The target was a bacterial glutaredoxin domain-containing protein.

Target sequence: MEIVSYGNASKEKLDQEEVERLLVQVKKVKVAKGKKILTFDNLRNEHKQILDSILGRSGTLRSPTLQIGDQLIVGYNEELYQNLQQ

Starting minibinder sequence: SRQTLYVNVPEGSEYAREIKRAMAQMPKGADFEVEFSDKLPPPEEEFRQIMGTLRHIRDYLNQ

A model of the two together, with the target as the first chain:
């Protein structure tokens, strides 16, 4: 038997507020866009572009998303994952 | 320094059970975790991408 929360936001993980906290922890964001990779190295100056690239229509973080070292890797394509620390 | 993979997979789902099984094959002591969500299960292609991601992470952790 599962206990269900009665709060209206209890199941909304990784919304924009949580994503903002995650972005404070990293220095670089790489985003899969089809076969392309978007790279953001100036998170302060590129903040809006980053959010537009990593959030889906519902305002939640795209899946999969990997936090590794000081990088955030959003979405998937093979090239993006071939060199995780580069 | 902790590596975290965020996936749109409900924790009680069949997909989540497959992910947890893959995590059991990670190197002992690896500083890696997966964060599940309560969203609807992903399309099968997205799940295959998640499993491919876990393989890449395992390979990275083993080097």
């Amino acid at each position: 038997m599962e206990i269900v929360s009665y709060g209206n936001a209890s199941k909304e993980k990784l919304d924009q507020e949580e994503v903002e906290r995650l972005l404070v922890q990293v220095k670089k964001v790489k985003v899969a866009k089809g076969k392309k990779i978007l790279t953001f190295d100036n998170l302060r100056n590129e903040h809006k572009q980053i959010l537009d690239s990593i959030l889906g229509r519902s305002g939640t973080l795209r899946s999969p998303t990997l936090q590794i070292g000081d990088q955030l890797i959003v979405g998937y394509n093979e090239e993006l994952y071939q060199n995780l620390q580069q | 320094s902790r590596q975290t993979l965020y996936v749109n997979v409900p924790e009680g789902s069949e997909y989540a059970r497959e992910i947890k099984r893959a995590m059991a094959q990670m190197p002992k002591g690896a500083d890696f975790e997966v964060e599940f969500s309560d969203k609807l299960p992903p399309p099968e292609e997205e799940f295959r991408q998640i499993m491919g991601t876990l393989r890449h992470i395992r390979d990275y952790l083993n080097q």

Every structure and binding outcome here was computed rather than measured.

The first variant, Val7Tyr, brought a large predicted decline from the starting design, which served as the template. In the binder's first strand, Val7 had only grazed the target's Ser63 and Pro64. With tyrosine there, the binder could not be placed on the target with confidence. The ring may have been too large for the space, though there was no reliable structure to confirm it.

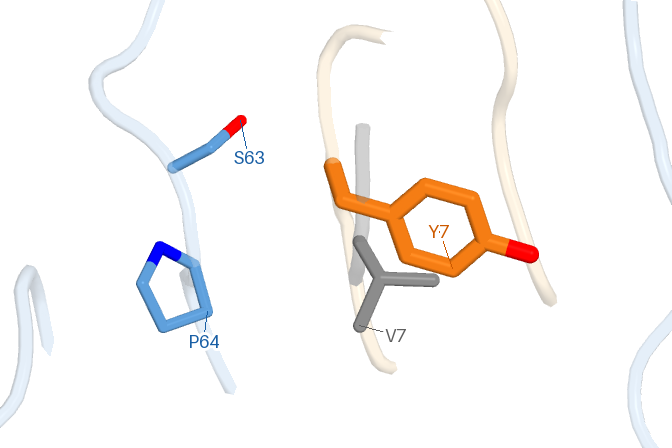
Val7Tyr is shown with the old side chain in gray, the new one in orange, and target Ser63 and Pro64 in blue. Here and below, any dashes link polar atoms that lie close in one sampled model; some don't hold up in repeat predictions, and the text doesn't count them.

The Asp38Ile variant was compared with the template, and its predicted binding was much worse. Asp38 sat in a binder loop, in faint contact with the target's Ser10 and Lys11, and the isoleucine version yielded no trustworthy complex. With so little contact to lose, the cause may have lain in the loop itself, since a β-branched side chain restricts the shapes a backbone can take.

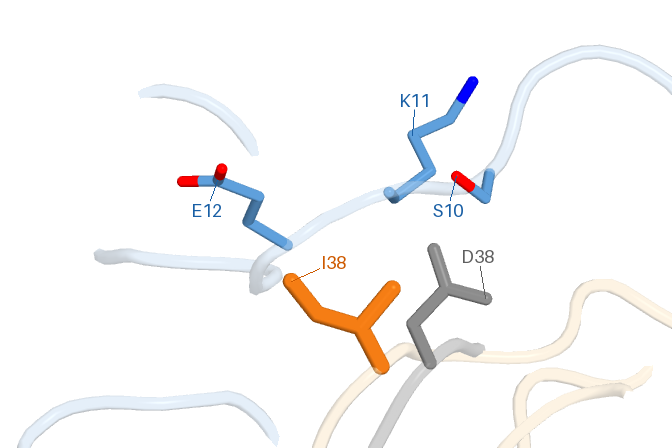
Asp38Ile is shown beside target Ser10, Lys11 and Glu12.

Thr4Ile was favorable for predicted binding, and this variant became the template. Both residues joined the binder's first strand to target Gln67 through a hydrogen bond between backbones, so the contacts did not explain the gain. Isoleucine keeps the branching that suits a strand while replacing a hydroxyl with hydrocarbon, which may have steadied this stretch.

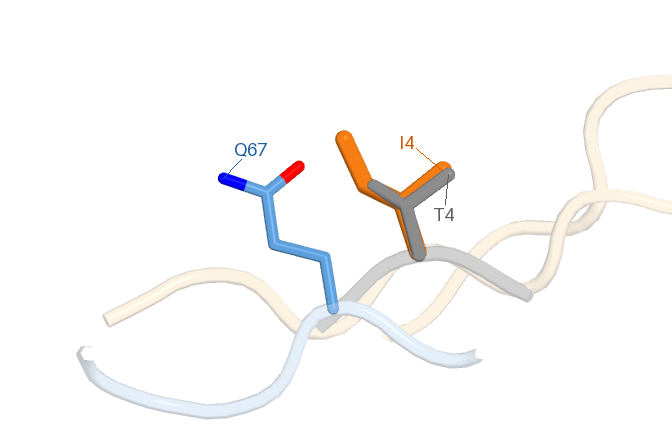
Thr4Ile is shown next to target Gln67.

For this binder, Tyr6Asn was predicted to hinder binding severely. The binder's Tyr6, in the first strand, had rested against the target's Leu14, Leu22 and Thr65 and formed a hydrogen bond with Gln67. Asparagine retained only the main-chain hydrogen bond to Thr65. Strand pairing thus survived, but a short polar side chain apparently could not replace a ring that covered the target's leucines.

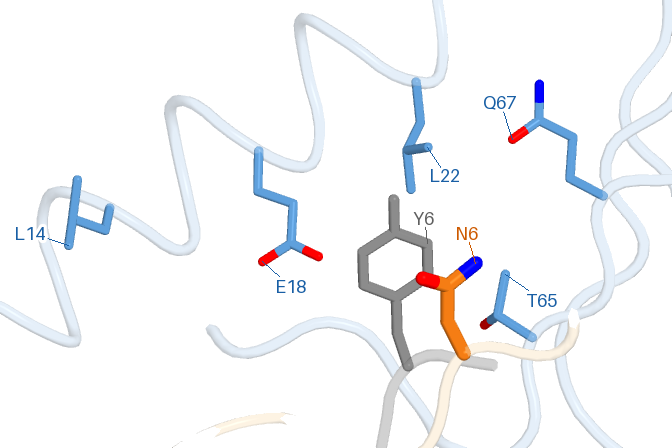
Tyr6Asn is shown among target Leu14, Glu18, Leu22, Thr65 and Gln67.

With Lys39Met, the binder's engagement with the target was expected to be preserved, and the template stayed as it was. The loop lysine had formed a salt bridge with target Glu12, whereas methionine merely brushed the target's Ser58 and Thr60. The charge pair seemed to contribute little, as is common where water competes for both partners.

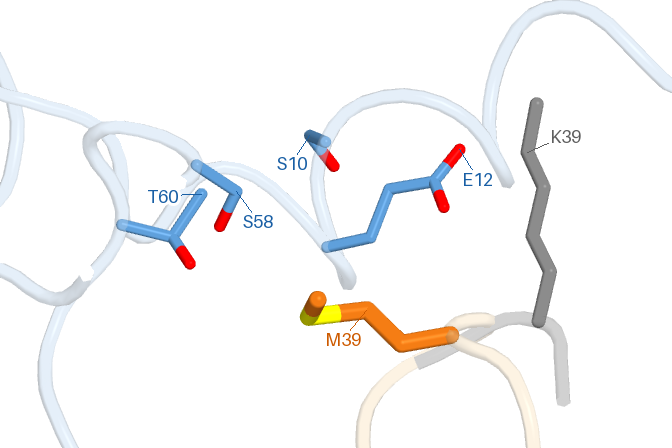
Lys39Met is shown with target Ser10, Glu12, Ser58 and Thr60.

Tyr6Gln produced a steep drop from the template in predicted binding. Glutamine kept the backbone pairing with target Thr65 and reached target Glu18 with a hydrogen bond, while binder Lys39 gained a salt bridge to target Asp15 and contact with target Thr60. These did not make up for losing the tyrosine's packing and its bond to target Gln67. Both amides had now fared badly here, suggesting that the site needed a broad nonpolar surface.

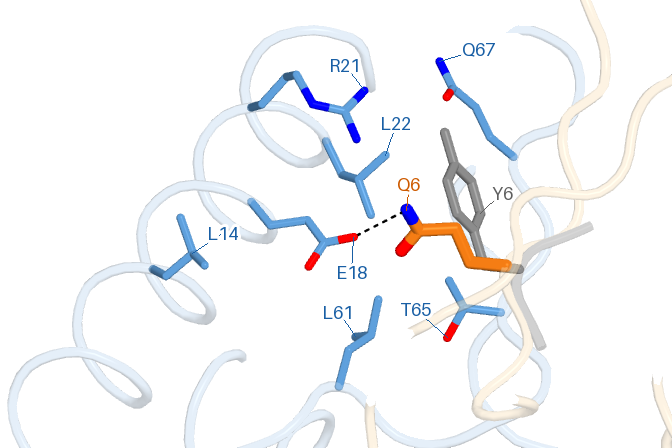
Tyr6Gln is shown with target residues including Leu14, Glu18, Leu22, Thr65 and Gln67.

Set against the template, the His56Asp variant was judged worse in computed binding. From the binder's second helix, histidine had lain against the target's Tyr76, Tyr81 and Gln82 and hydrogen-bonded to its Glu78. Aspartate still touched Tyr81 and made a hydrogen bond to Tyr76, but gave up the rest. Binder Arg55 also lost its salt bridge to Glu78, although binder Lys39 picked up target Thr60. A smaller side chain carrying negative charge near a glutamate was probably a poor match.

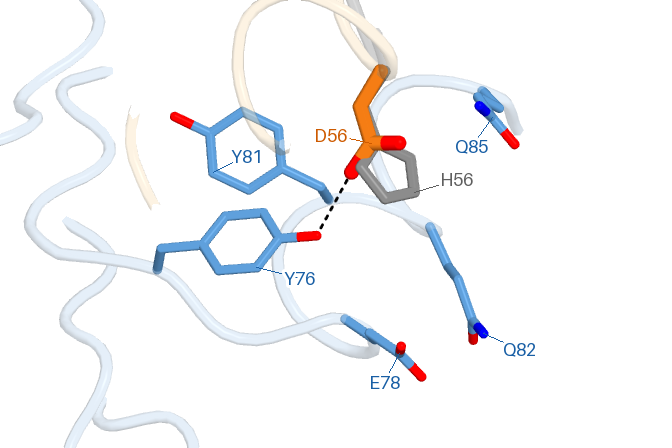
His56Asp is shown facing target Tyr76, Glu78, Tyr81, Gln82 and Gln85.

Glu46Tyr was strongly unfavorable for modelled binding. Glu46, in the binder's second helix, had made a hydrogen bond with target Ser63, which the tyrosine scarcely reached. Elsewhere, binder Tyr6 lost contact with target Leu14, while binder Lys39 gained a salt bridge to target Asp15. A carboxylate is a good partner for a serine, and the bulky ring may have both removed that pairing and disturbed the packing of the first strand.

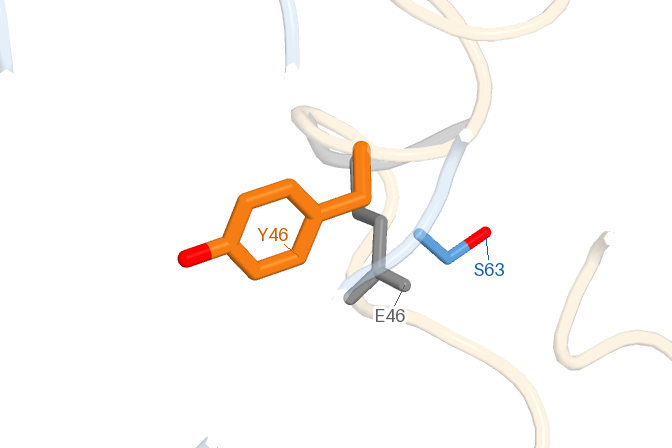
Glu46Tyr is shown near target Ser63.

In this binder, Asp38Arg was predicted to be binding-neutral, and it was not kept. In the template, the loop aspartate lay at the fringe of the target's Lys11 and Lys13, and arginine made similarly slight contact with target Glu12. Tolerance of a long, oppositely charged residue suggested that neither size nor loss of negative charge explained the earlier isoleucine result.

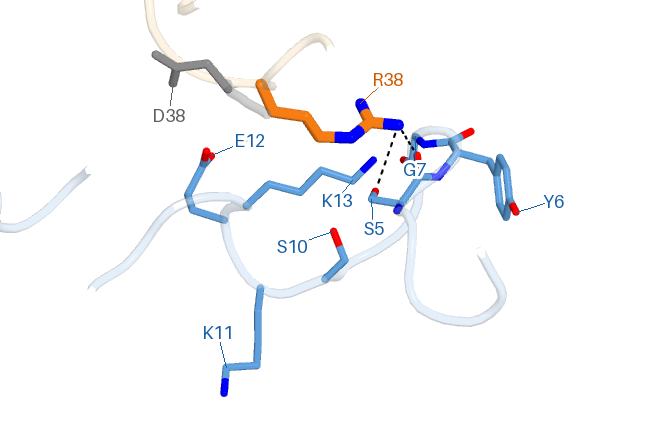
Asp38Arg is shown with target residues including Ser10, Lys11, Glu12 and Lys13.

Once the binder took on Asn8Ser, its hold on the target was expected to weaken. Asn8, in the loop after the binder's first strand, had both nestled against target Ser63 and made a backbone hydrogen bond to it. Serine kept the bond but lost the packing, and a new hydrogen bond from binder Lys39 to target Thr60 did not compensate. The extra reach of asparagine probably mattered.

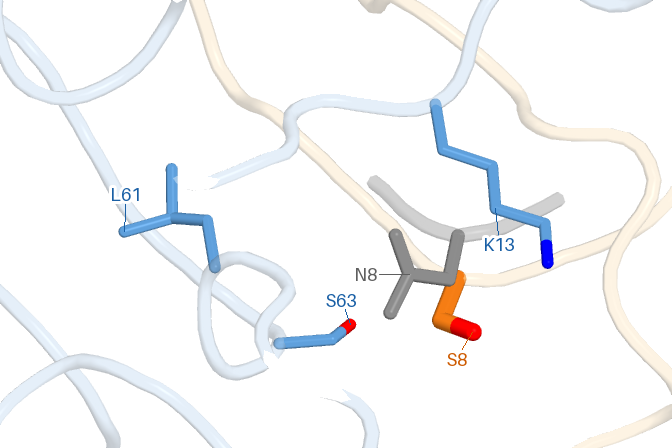
Asn8Ser is shown with target Lys13, Leu61 and Ser63.

Phe36Asp led to a large computed decline from the template. Phe36, in the binder's second strand, had no consistent contact with the target, and aspartate only skimmed the target's Gly7 and Ala9. Yet the binder shifted position, its Arg55 losing the salt bridge to target Glu78 and its His56 gaining a hydrogen bond to target Tyr76. The phenylalanine plausibly supported the binder's own fold, a role that a small charged residue would fill poorly.

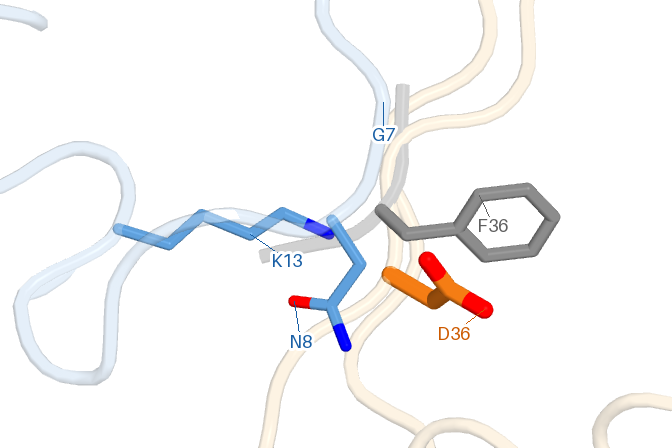
Phe36Asp is shown with target Gly7, Asn8 and Lys13.

The Thr53Ala variant was predicted to bind better than the template and replaced it, carrying Thr4Ile along. Thr53, in the binder's second helix, had leaned on target Tyr81, while alanine met both that ring and target Tyr76. Binder Ile57 now reached Tyr81 too, and binder Lys39 touched target Thr60. Alanine favors a helix more than threonine does, and its small methyl group may have let the helix settle closer to the aromatic rings.

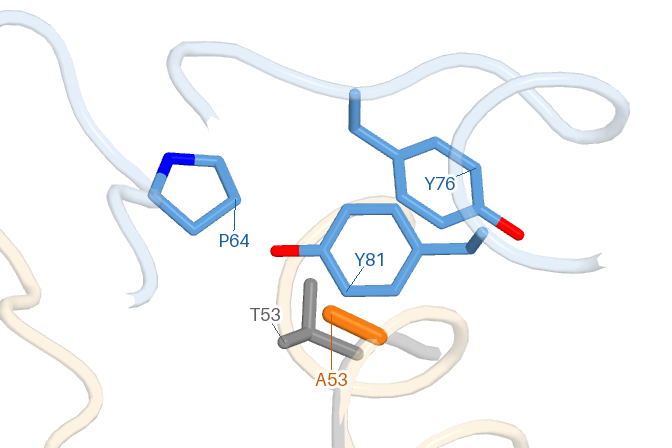
Thr53Ala is shown with target Pro64, Tyr76 and Tyr81.

Asp38Gly was favorable for modelled binding and was added to the template. The aspartate had no lasting target contact in the preceding design, but glycine formed a main-chain hydrogen bond with the backbone of target Lys11. Binder Glu35 gained a salt bridge to that lysine, and the binder's Tyr6 and Asn8 reached the target's Leu61 and Lys13, respectively, while binder Lys39 left target Thr60. Glycine probably allowed a loop shape that was hard to reach with aspartate or arginine, and harder still with isoleucine.

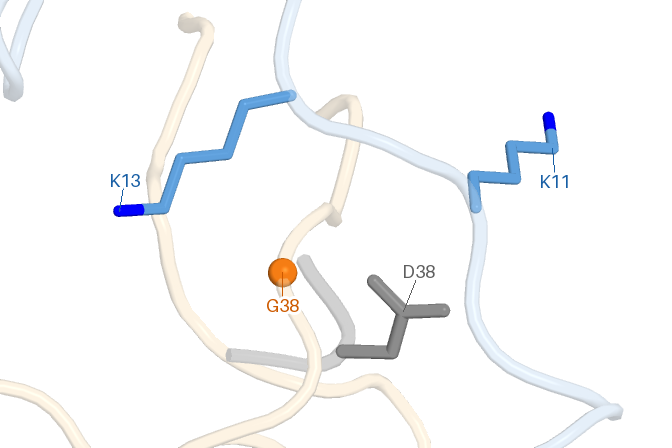
Asp38Gly is shown beside target Lys11 and Lys13.

For this binder, Arg55Met made no appreciable difference to predicted binding and was left out. Arginine had reached from the second helix to form a salt bridge with target Glu78, whereas methionine found no regular partner. The bridge therefore looked dispensable, so its loss was unlikely to be the main reason for the declines with His56Asp and Phe36Asp.

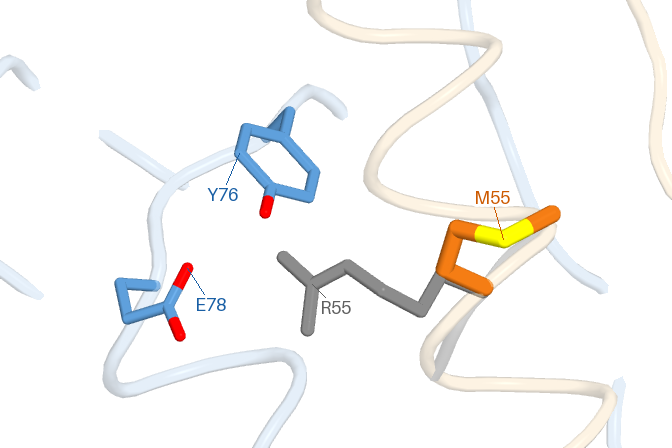
Arg55Met is shown with target Tyr76 and Glu78.

With Lys39Leu, engagement was expected to remain about the same, and the template was retained. The binder's loop lysine had a salt bridge to target Glu12 and a backbone pairing with the target's own Tyr6. Leucine lost both and lightly touched target Ser10. Binder Tyr6 also parted from target Leu61, while binder Glu46 fitted more closely against target Ser63. As with methionine, removing this charge carried no evident cost.

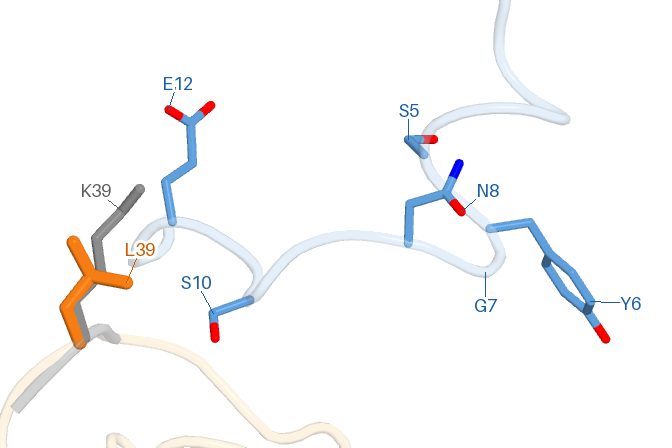
Lys39Leu is shown with target residues including Tyr6, Ser10 and Glu12.

Gln63Val showed no real departure from the template in predicted binding and was not adopted. The binder's terminal glutamine had no stable contact with the target, and valine only just met target Gln85. Binder Glu46 again gained packing against target Ser63. The chain end seemed too peripheral for this swap to matter.

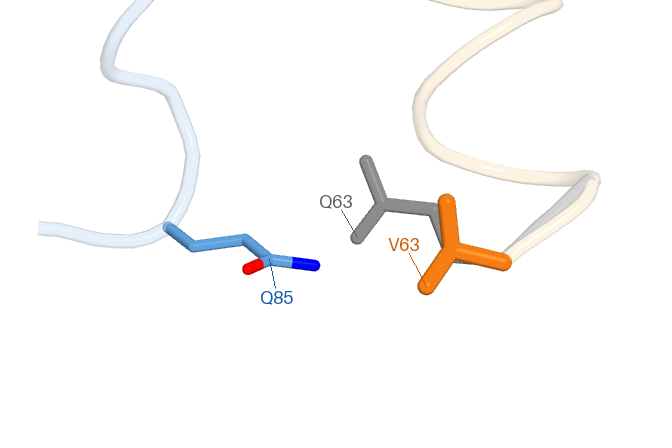
Gln63Val is shown near target Gln85.

The best design overall combined Thr4Ile, Asp38Gly and Thr53Ala. It ranked far above the starting design in predicted binding, and its interface was modelled with confidence.

Final sequence: SRQILYVNVPEGSEYAREIKRAMAQMPKGADFEVEFSGKLPPPEEEFRQIMGALRHIRDYLNQ

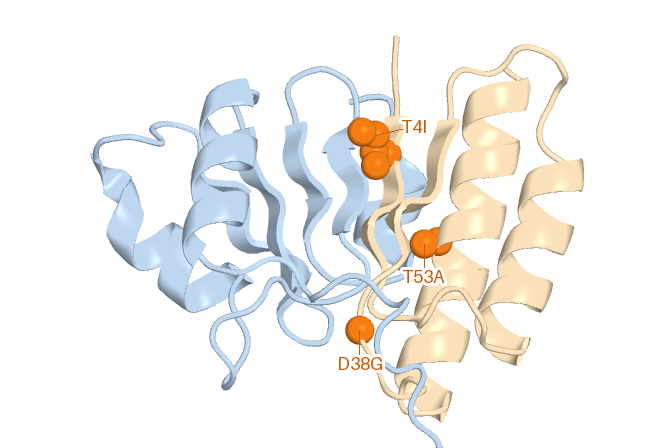
The final complex is shown with the target in pale blue, the binder in pale orange, and side chains that differ from the start as orange spheres.

The predictions favored a binder whose first strand paired with the target's Thr65 and Gln67, with isoleucine preferred to threonine at binder position 4. Binder position 6 called for a ring like tyrosine's to cover the target's Leu14, Leu22 and Leu61. Target Ser63 was best served by asparagine at binder position 8 and a hydrogen-bonding glutamate at 46.

Along the binder's second helix, they favored a small alanine at 53 against the target's Tyr76 and Tyr81, and histidine at 56 to touch both rings and bond to target Glu78. Glycine at binder position 38 suited backbone pairing with target Lys11. The binder's Leu5, Ile50, Ile57 and Tyr60 covered further nonpolar surface, including the target's Pro64, Leu66, Ile68 and Leu84, although no variant tested them.

The predictions disfavored amides at binder position 6, tyrosine at 7 or 46, serine at 8, isoleucine at 38, and aspartate at 56 or in place of the apparently structural Phe36. They were largely indifferent to the salt bridges from the binder's Lys39 and Arg55, which suggested that close packing and backbone fit counted for more than those charge pairs.